Binder design against a septum formation-related domain-containing protein

The target is a septum formation-related domain-containing protein from an Actinomycetales bacterium.

Target sequence: MNAHHRAGRAAAAIAALALAGTLAGCGGEPSLYDLKVGDCLNSSDITSEKVLTVTPLGCSTSHDLEIYAAGAMEEEEFPGRDTASSFAESFCFSEFEGFVGLPYEQSALSFSWLYPTAETWDARGDREVLCLLQSPEPVTSSLEGSAR

Starting minibinder sequence: QNYYIDIPPVLLVDDKGKPTKAIFRDYDDDGPPKEREVDAEEFLKRLSEREKKGEISVVIKNIKKGDKYIAQLIKLNEESAKIAKEIFEEILNQ

Folding the sequences together gives this model.
């Protein structure tokens, strides 16, 4: 990496993810394929735009991310990154209000979305989209129905 | 193997919390995503012009860590987000 890509980029540009730049995944952790609605996470475990492994938490443990929805793409072939990301974004937008209790644009919370790479699509048949609710401060409970 | 993670567009802020740049990601199957940026003042001006005409609805929320501002989210419904992306592309191509 050149000096232009040092840690300062991650702090400002990915502020909605609250990424701390720590490495995710120590051996023996669950894969992304085990994540489900109701799992909670720390954004510090997500250190790049390509996510390898994360450790799910119970939501009574301090966290700033919560999986609030799961969907599936139905294409046979990987539709391309732009199309896959747009599907996931639109799906996660549509699910946000039902989970939180406020429309996205009125909420203090944000969201992000996980979707397969072409490799994961082809190698594992993975079609899953996961929606991550992001809290600006850590919490110790689910934010379902929180109207925040 | 891995997943991609993506986020909505954000505004970078300076030490005083003033917006400086609007950041959008450019998706590309052939390589890593590229962050593209435009001047925040110009972007916000054009958003405001469209909002005054009733074409979009815009809410800006500060993102903090502790007491420090670290960015701002541009909260847009799906229709407004499409127009915001058009504005971004127009500025980028000036």
């Amino acid at each position: 990496m050149n000096a232009h890509h040092r840690a300062g980029r991650a702090a400002a540009a990915i502020a909605a993810l609250a990424l701390a730049g720590t490495l995710a995944g120590c051996g023996g952790e669950p894969s992304l394929y085990d994540l489900k609605v109701g799992d909670c996470l720390n954004s510090s475990d997500i250190t790049s735009e390509k996510v390898l492994t994360v450790t799910p938490l119970g939501c009574s443990t301090s966290h700033d991310l919560e999986i609030y929805a799961a969907g599936a793409m139905e294409e046979e072939e990987f539709p391309g990154r732009d199309t896959a990301s747009s599907f996931a974004e639109s799906f996660c937008f549509s699910e946000f209000e039902g989970f939180v209790g406020l429309p996205y644009e009125q909420s203090a919370l944000s969201f992000s979305w996980l979707y397969p790479t072409a490799e994961t699509w082809d190698a594992r048949g993975d079609r899953e989209v996961l929606c991550l609710l992001q809290s600006p401060e850590p919490v110790t409970s689910s934010l379902e129905g929180s109207a925040r | 193997q891995n997943y991609y993670i993506d986020i909505p567009p954000v505004l970078l802020v300076d030490d005083k919390g003033k917006p400086t740049k609007a950041i959008f990601r450019d998706y590309d199957d052939d390589g890593p995503p590229k962050e593209r940026e435009v001047d925040a003042e110009e972007f916000l001006k054009r958003l405001s012009e469209r909002e005054k005409k009733g074409e979009i609805s815009v809410v800006i929320k500060n993102i903090k860590k502790g007491d420090k501002y670290i960015a701002q989210l541009i909260k847009l419904n799906e229709e407004s987000a499409k127009i915001a992306k058009e504005i971004f592309e127009e500025i980028l191509n000036q």

Every structure and binding outcome here comes from computation, not experimental measurement.

Design 1. Provided p.Asn2Leu + p.Pro33Asp is present, the binder's predicted hold on the target stays about the same. Like Asn2, Leu2 rests against the target's Lys50 and Leu52 and makes a backbone hydrogen bond to Thr117, though the bond to Thr120 goes. Asp33 gives up proline's contact with the target's Glu49. Both loop contacts seem dispensable, and the starting sequence remains the parent.

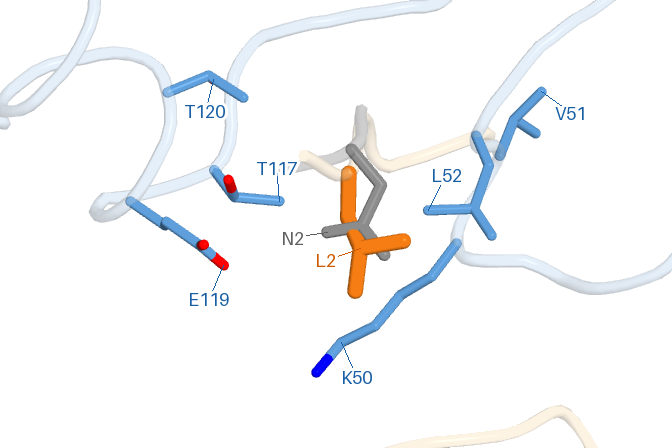
The p.Asn2Leu site with target Lys50, Leu52, Thr117 and Thr120; the old side chain is gray, the new one orange and the target's residues blue. Dashes in these pictures mark polar contacts in a single prediction; the text goes by what most predictions agree on, which may be fewer bonds.

Design 2. If p.Arg25Lys is applied to the binder, predicted binding goes down. Arg25, on the binder's third strand, only grazes the target's Ile14, yet the lysine variant cannot be placed reliably on the target. The charge is preserved, and so faint a contact does not explain the drop.

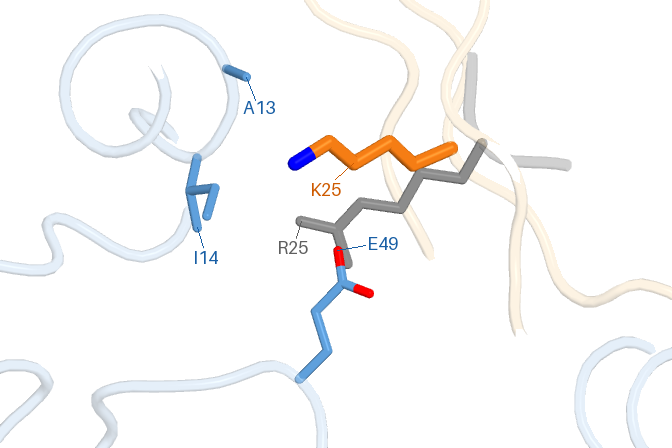
The p.Arg25Lys variant overlaid on the parent's pose, with target Ala13, Ile14 and Glu49.

Design 3. When p.Ile23Trp + p.Pro32Gln is introduced into the parent, predicted binding is greatly weakened. Neither original residue touches the target consistently, and the variant's position is uncertain. A bulky tryptophan in the third strand or the loss of a rigid loop proline might disturb the binder's own shape, but the pair cannot be separated.

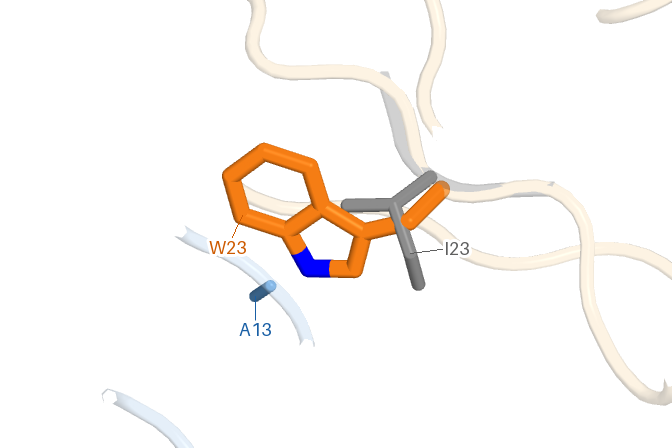
The p.Ile23Trp site overlaid on the parent's pose, with target Ala13.

Design 4. Once p.Arg25His is in the sequence, predicted affinity is essentially unchanged. His25 loses the faint touch on the target's Ile14, while the binder's Lys85 gains a salt bridge to the target's Asp82. Arginine itself therefore seems unnecessary here, which leaves the lysine result unexplained. The parent stays as it is.

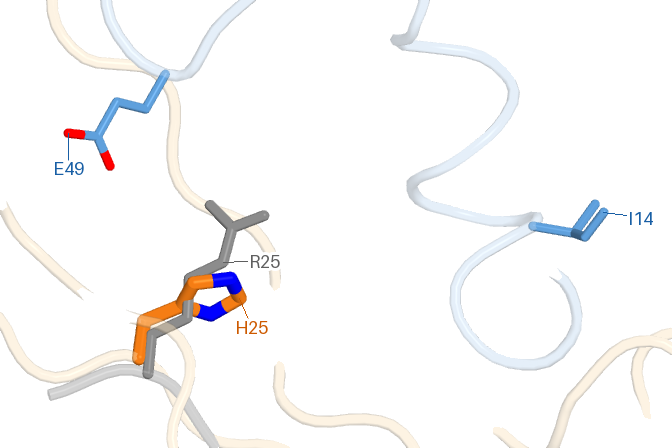
The p.Arg25His site with target Ile14 and Glu49.

Design 5. The pair p.Ile5Gly + p.Ile7Leu, when placed in the parent, shifts predicted binding unfavorably. Ile5, in the binder's first strand, nestles among the target's Ile46, Val51 and Leu114 and pairs its backbone with Glu49; Ile7 lies against the target's Ile14. The variant has no dependable docked position. Glycine is the likelier culprit, since it removes a hydrophobic side chain and favors strands poorly, but it is not tested alone.

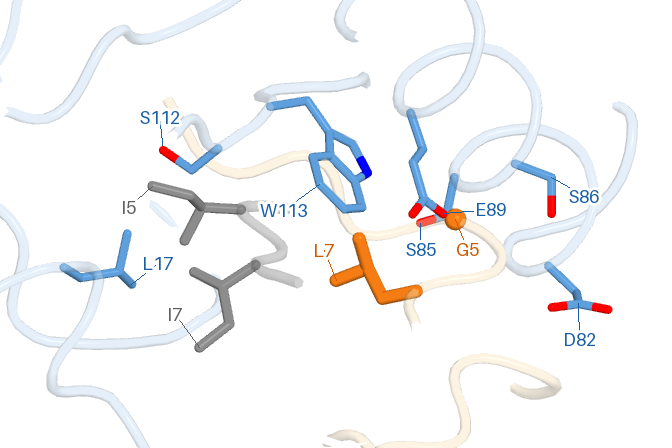
The p.Ile5Gly + p.Ile7Leu variant overlaid on the parent's pose, with target residues including Ser85, Ser112 and Trp113.

Design 6. Provided p.Ile7Lys + p.Phe24Gln is present, the binder's predicted hold tightens. Loop residue 7 leaves the target's Ile14 and just brushes Ser112 and Trp113, while residue 24 has no lasting target contact before or after. The binder shifts: its Ile5 reaches the target's Leu132, and its Val59 meets Phe93 and Glu105. Meanwhile, binder Asp29 loses a hydrogen bond to target Arg81, and binder Lys75 leaves target Tyr104 and Glu105. The gain may come from this reseating, and neither mutation can claim it alone. This becomes the parent.

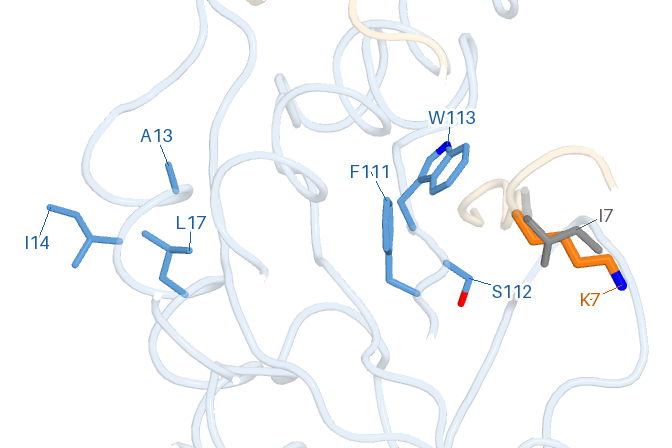
The p.Ile7Lys site with target Ile14, Phe111, Ser112 and Trp113.

Design 7. If p.Asn2Tyr is applied to the binder, predicted binding stays flat. Tyr2 still lies against the target's Lys50 and Leu52, but of asparagine's hydrogen bonds to Thr117 and Thr120, only a backbone bond to Thr117 survives. The binder's Gln1 picks up contact with Thr120. Position 2 appears to have room for a ring, with no net benefit.

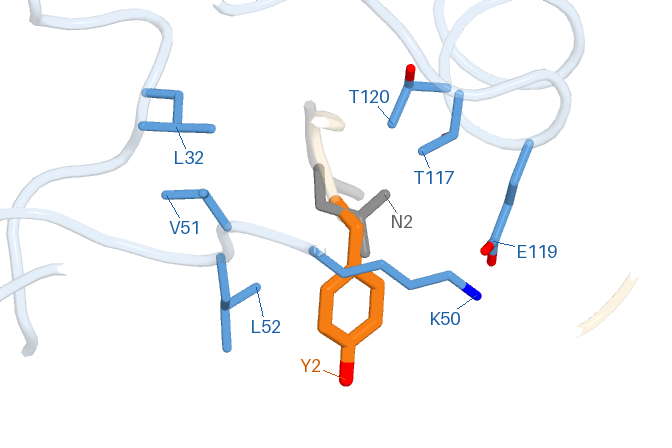
The p.Asn2Tyr site with target Lys50, Leu52, Thr117 and Thr120.

Design 8. When p.Tyr4Met is introduced into the parent, predicted binding is left essentially unchanged. Met4 preserves the first strand's backbone pairing with the target's Tyr115 and its packing against Lys50, Tyr115 and Thr117, trading Arg81 for Glu49. Binder Tyr3 gains target Leu130, while binder Asn2 loses backbone hydrogen bonds. A long, nonpolar side chain can apparently stand in for the ring.

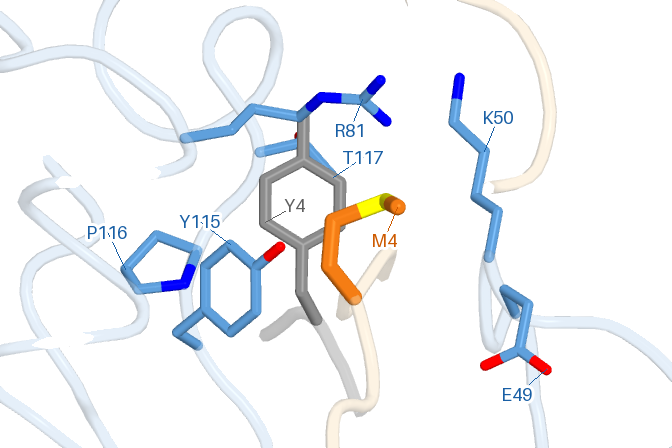
The p.Tyr4Met site with target Glu49, Lys50, Arg81, Tyr115 and Thr117.

Design 9. Once p.Gln1Phe + p.Tyr4Gln is in the sequence, predicted affinity is lower. Gln1 rests on the target's Arg124, whereas Phe1 only skims it and nearby residues. Gln4 keeps the backbone pairing with target Tyr115 but loses Lys50 and Arg81, and binder Asn2 loses contacts too. New contacts elsewhere, including a salt bridge from binder Asp28 to target Arg81, do not compensate. Methionine also gave up Arg81, so the lost Lys50 packing or the change at position 1 may matter more.

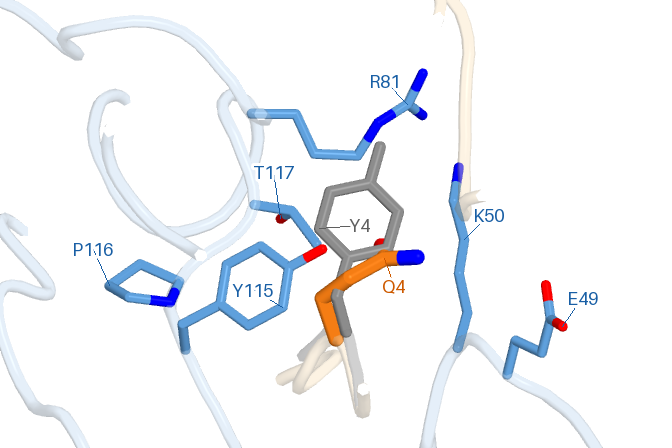
The p.Tyr4Gln site with target Lys50, Arg81, Tyr115 and Thr117.

Design 10. The mutation p.Asn2Thr, when placed in the parent, leaves predicted binding about where it was. Small and polar like asparagine, Thr2 reproduces the packing on the target's Lys50 and Leu52 and the hydrogen bonds to Thr117 and Thr120. Every residue tried here keeps that packing, which may explain the position's tolerance. The parent is still design 6.

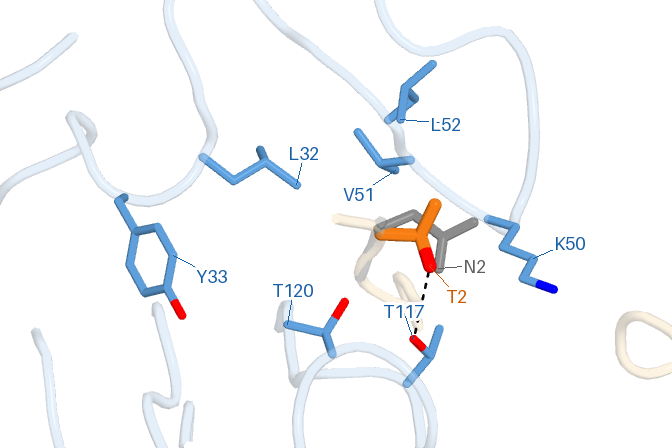
The p.Asn2Thr site with target Lys50, Leu52, Thr117 and Thr120.

Design 11. Provided p.Tyr3Glu + p.Asp6Trp is present, the binder's predicted hold loosens sharply. In the parent, Tyr3 packs among the target's Leu32, Tyr33, Leu114 and Pro116 and hydrogen-bonds to Asp126. Asp6, although close to the target's like-charged Glu49, forms a salt bridge with Arg81 and hydrogen bonds with Ser85 and Tyr115. No trustworthy complex emerges for the variant. Glutamate would bring negative charge into a largely hydrophobic site beside Asp126, and tryptophan cannot make the salt bridge, so either could be responsible.

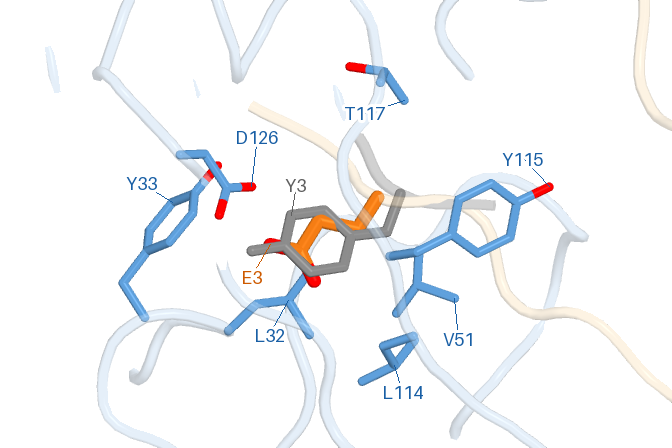
The p.Tyr3Glu site with target Leu32, Tyr33, Leu114 and Asp126.

Design 12. If p.Lys75Gln is applied to the binder, predicted binding stays level. In the parent, this sixth-strand residue hydrogen-bonds through its backbone to the target's Glu89 and Ser90. Glutamine retains the Glu89 bond, while binder Arg25 loses a salt bridge to target Glu49. Backbone contacts need no particular side chain, which may be why the charge is expendable.

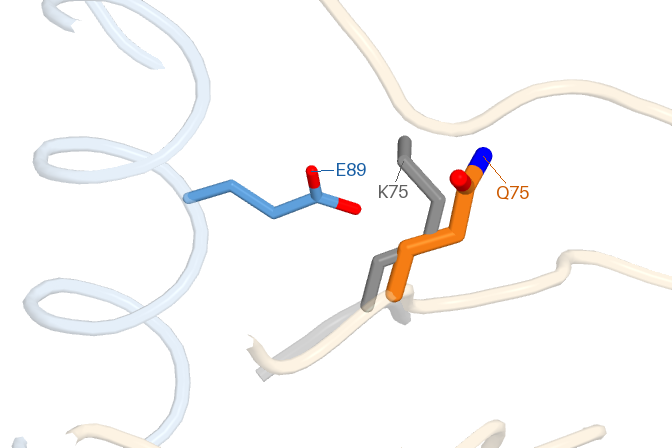
The p.Lys75Gln site with target Glu89.

Design 13. When p.Lys7His is introduced into the parent, predicted binding is hardly altered. Like lysine, His7 sits at the fringe of the target's Ser112 and Trp113, adding only a light touch on Phe111. Histidine is mostly neutral, so the gain in design 6 probably does not depend on a positive charge here.

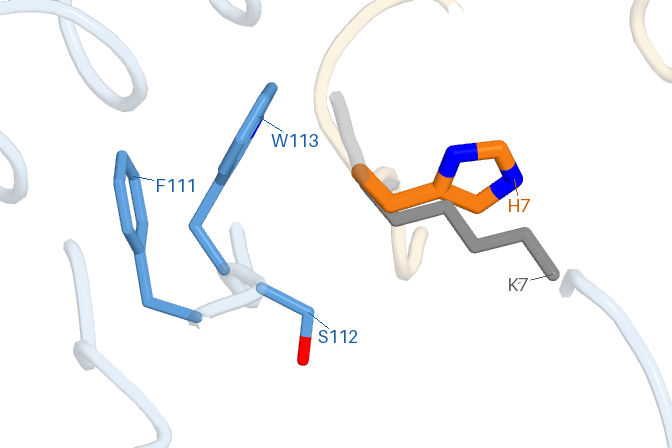
The p.Lys7His site with target Phe111, Ser112 and Trp113.

Design 14. Once p.Gln1Glu is in the sequence, predicted affinity is much higher. Gln1 already lies against the target's Arg124; glutamate, nearly the same shape, keeps that contact and adds a salt bridge. Elsewhere, binder Lys75 replaces Ile74 against target Glu89, and binder Lys85 pairs with target Asp82. That last bridge also appears in design 4 without benefit, so the charge match with Arg124 is the likelier cause. This becomes the parent.

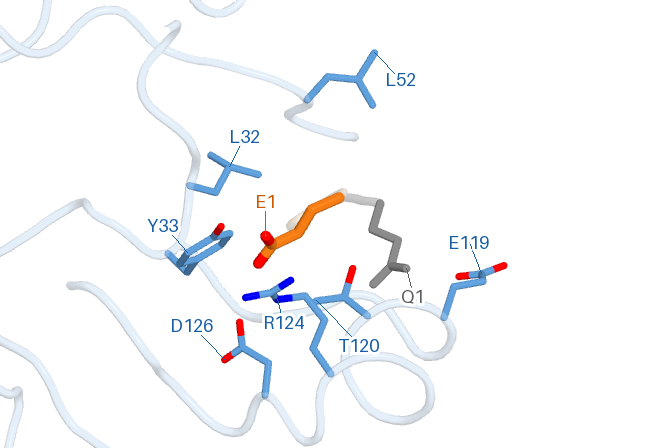
The p.Gln1Glu site with target residues including Leu52, Thr120 and Arg124.

Design 15. The mutation p.Leu11Phe, when placed in the parent, shifts predicted binding favorably. Neither leucine nor phenylalanine at this second-strand position stays in touch with the target, so contacts do not explain the gain. The larger ring might steady the binder's fold, but that is conjecture. The mutation is kept.

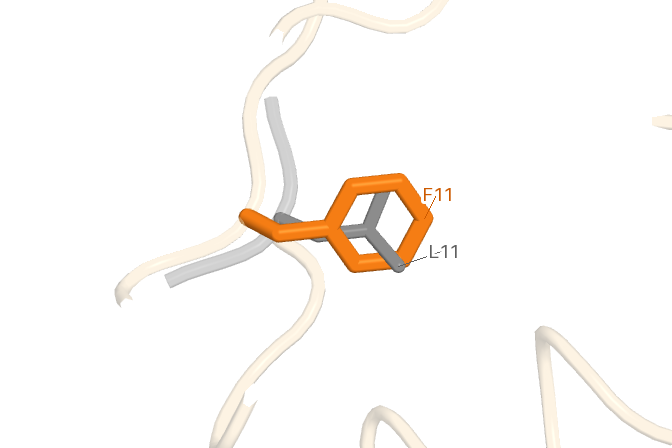
The p.Leu11Phe site, with no target residue near enough to draw.

The best binder overall is design 15, carrying p.Gln1Glu + p.Ile7Lys + p.Leu11Phe + p.Phe24Gln. It is predicted to bind far better than the starting sequence, with a confidently modelled interface.

Final sequence: ENYYIDKPPVFLVDDKGKPTKAIQRDYDDDGPPKEREVDAEEFLKRLSEREKKGEISVVIKNIKKGDKYIAQLIKLNEESAKIAKEIFEEILNQ

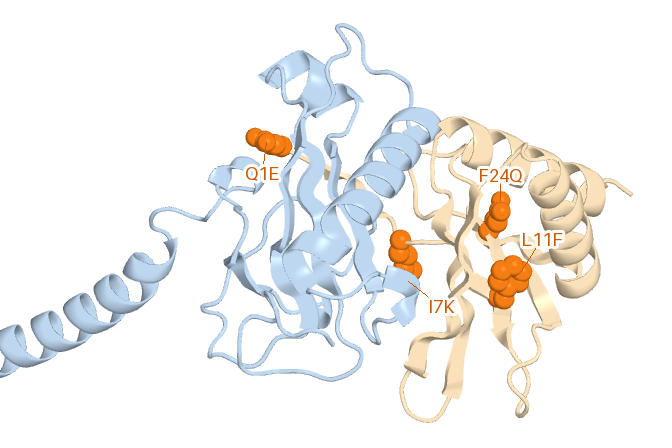
The final complex, with the target pale blue, the binder pale orange and side chains that differ from the start as orange spheres.

For this target, the predictions favor a binder whose first strand pairs its backbone with the target's Glu49 and Val51 on one side and Trp113 and Tyr115 on the other. They favor an acidic residue at binder position 1 facing target Arg124, and an aromatic or long nonpolar residue at position 4. They also support keeping the binder's aromatic Tyr3, hydrophobic Ile5 and acidic Asp6, the last facing target Arg81, although each is changed only as part of a pair. Binder positions 2, 7 and 75 allow some variety, and Phe11 is favored for reasons that remain unclear.

In the final model, a second patch sets the binder's nonpolar Val59, Ile74 and Leu76 against the target's Phe93, with the first two also reaching Tyr104; none of these is mutated. The predictions argue against the paired changes that strip packing or charge matches from the first strand, as in designs 5, 9 and 11. They also disfavor p.Arg25Lys and p.Ile23Trp + p.Pro32Gln, a reminder that residues with little target contact are not necessarily free to change.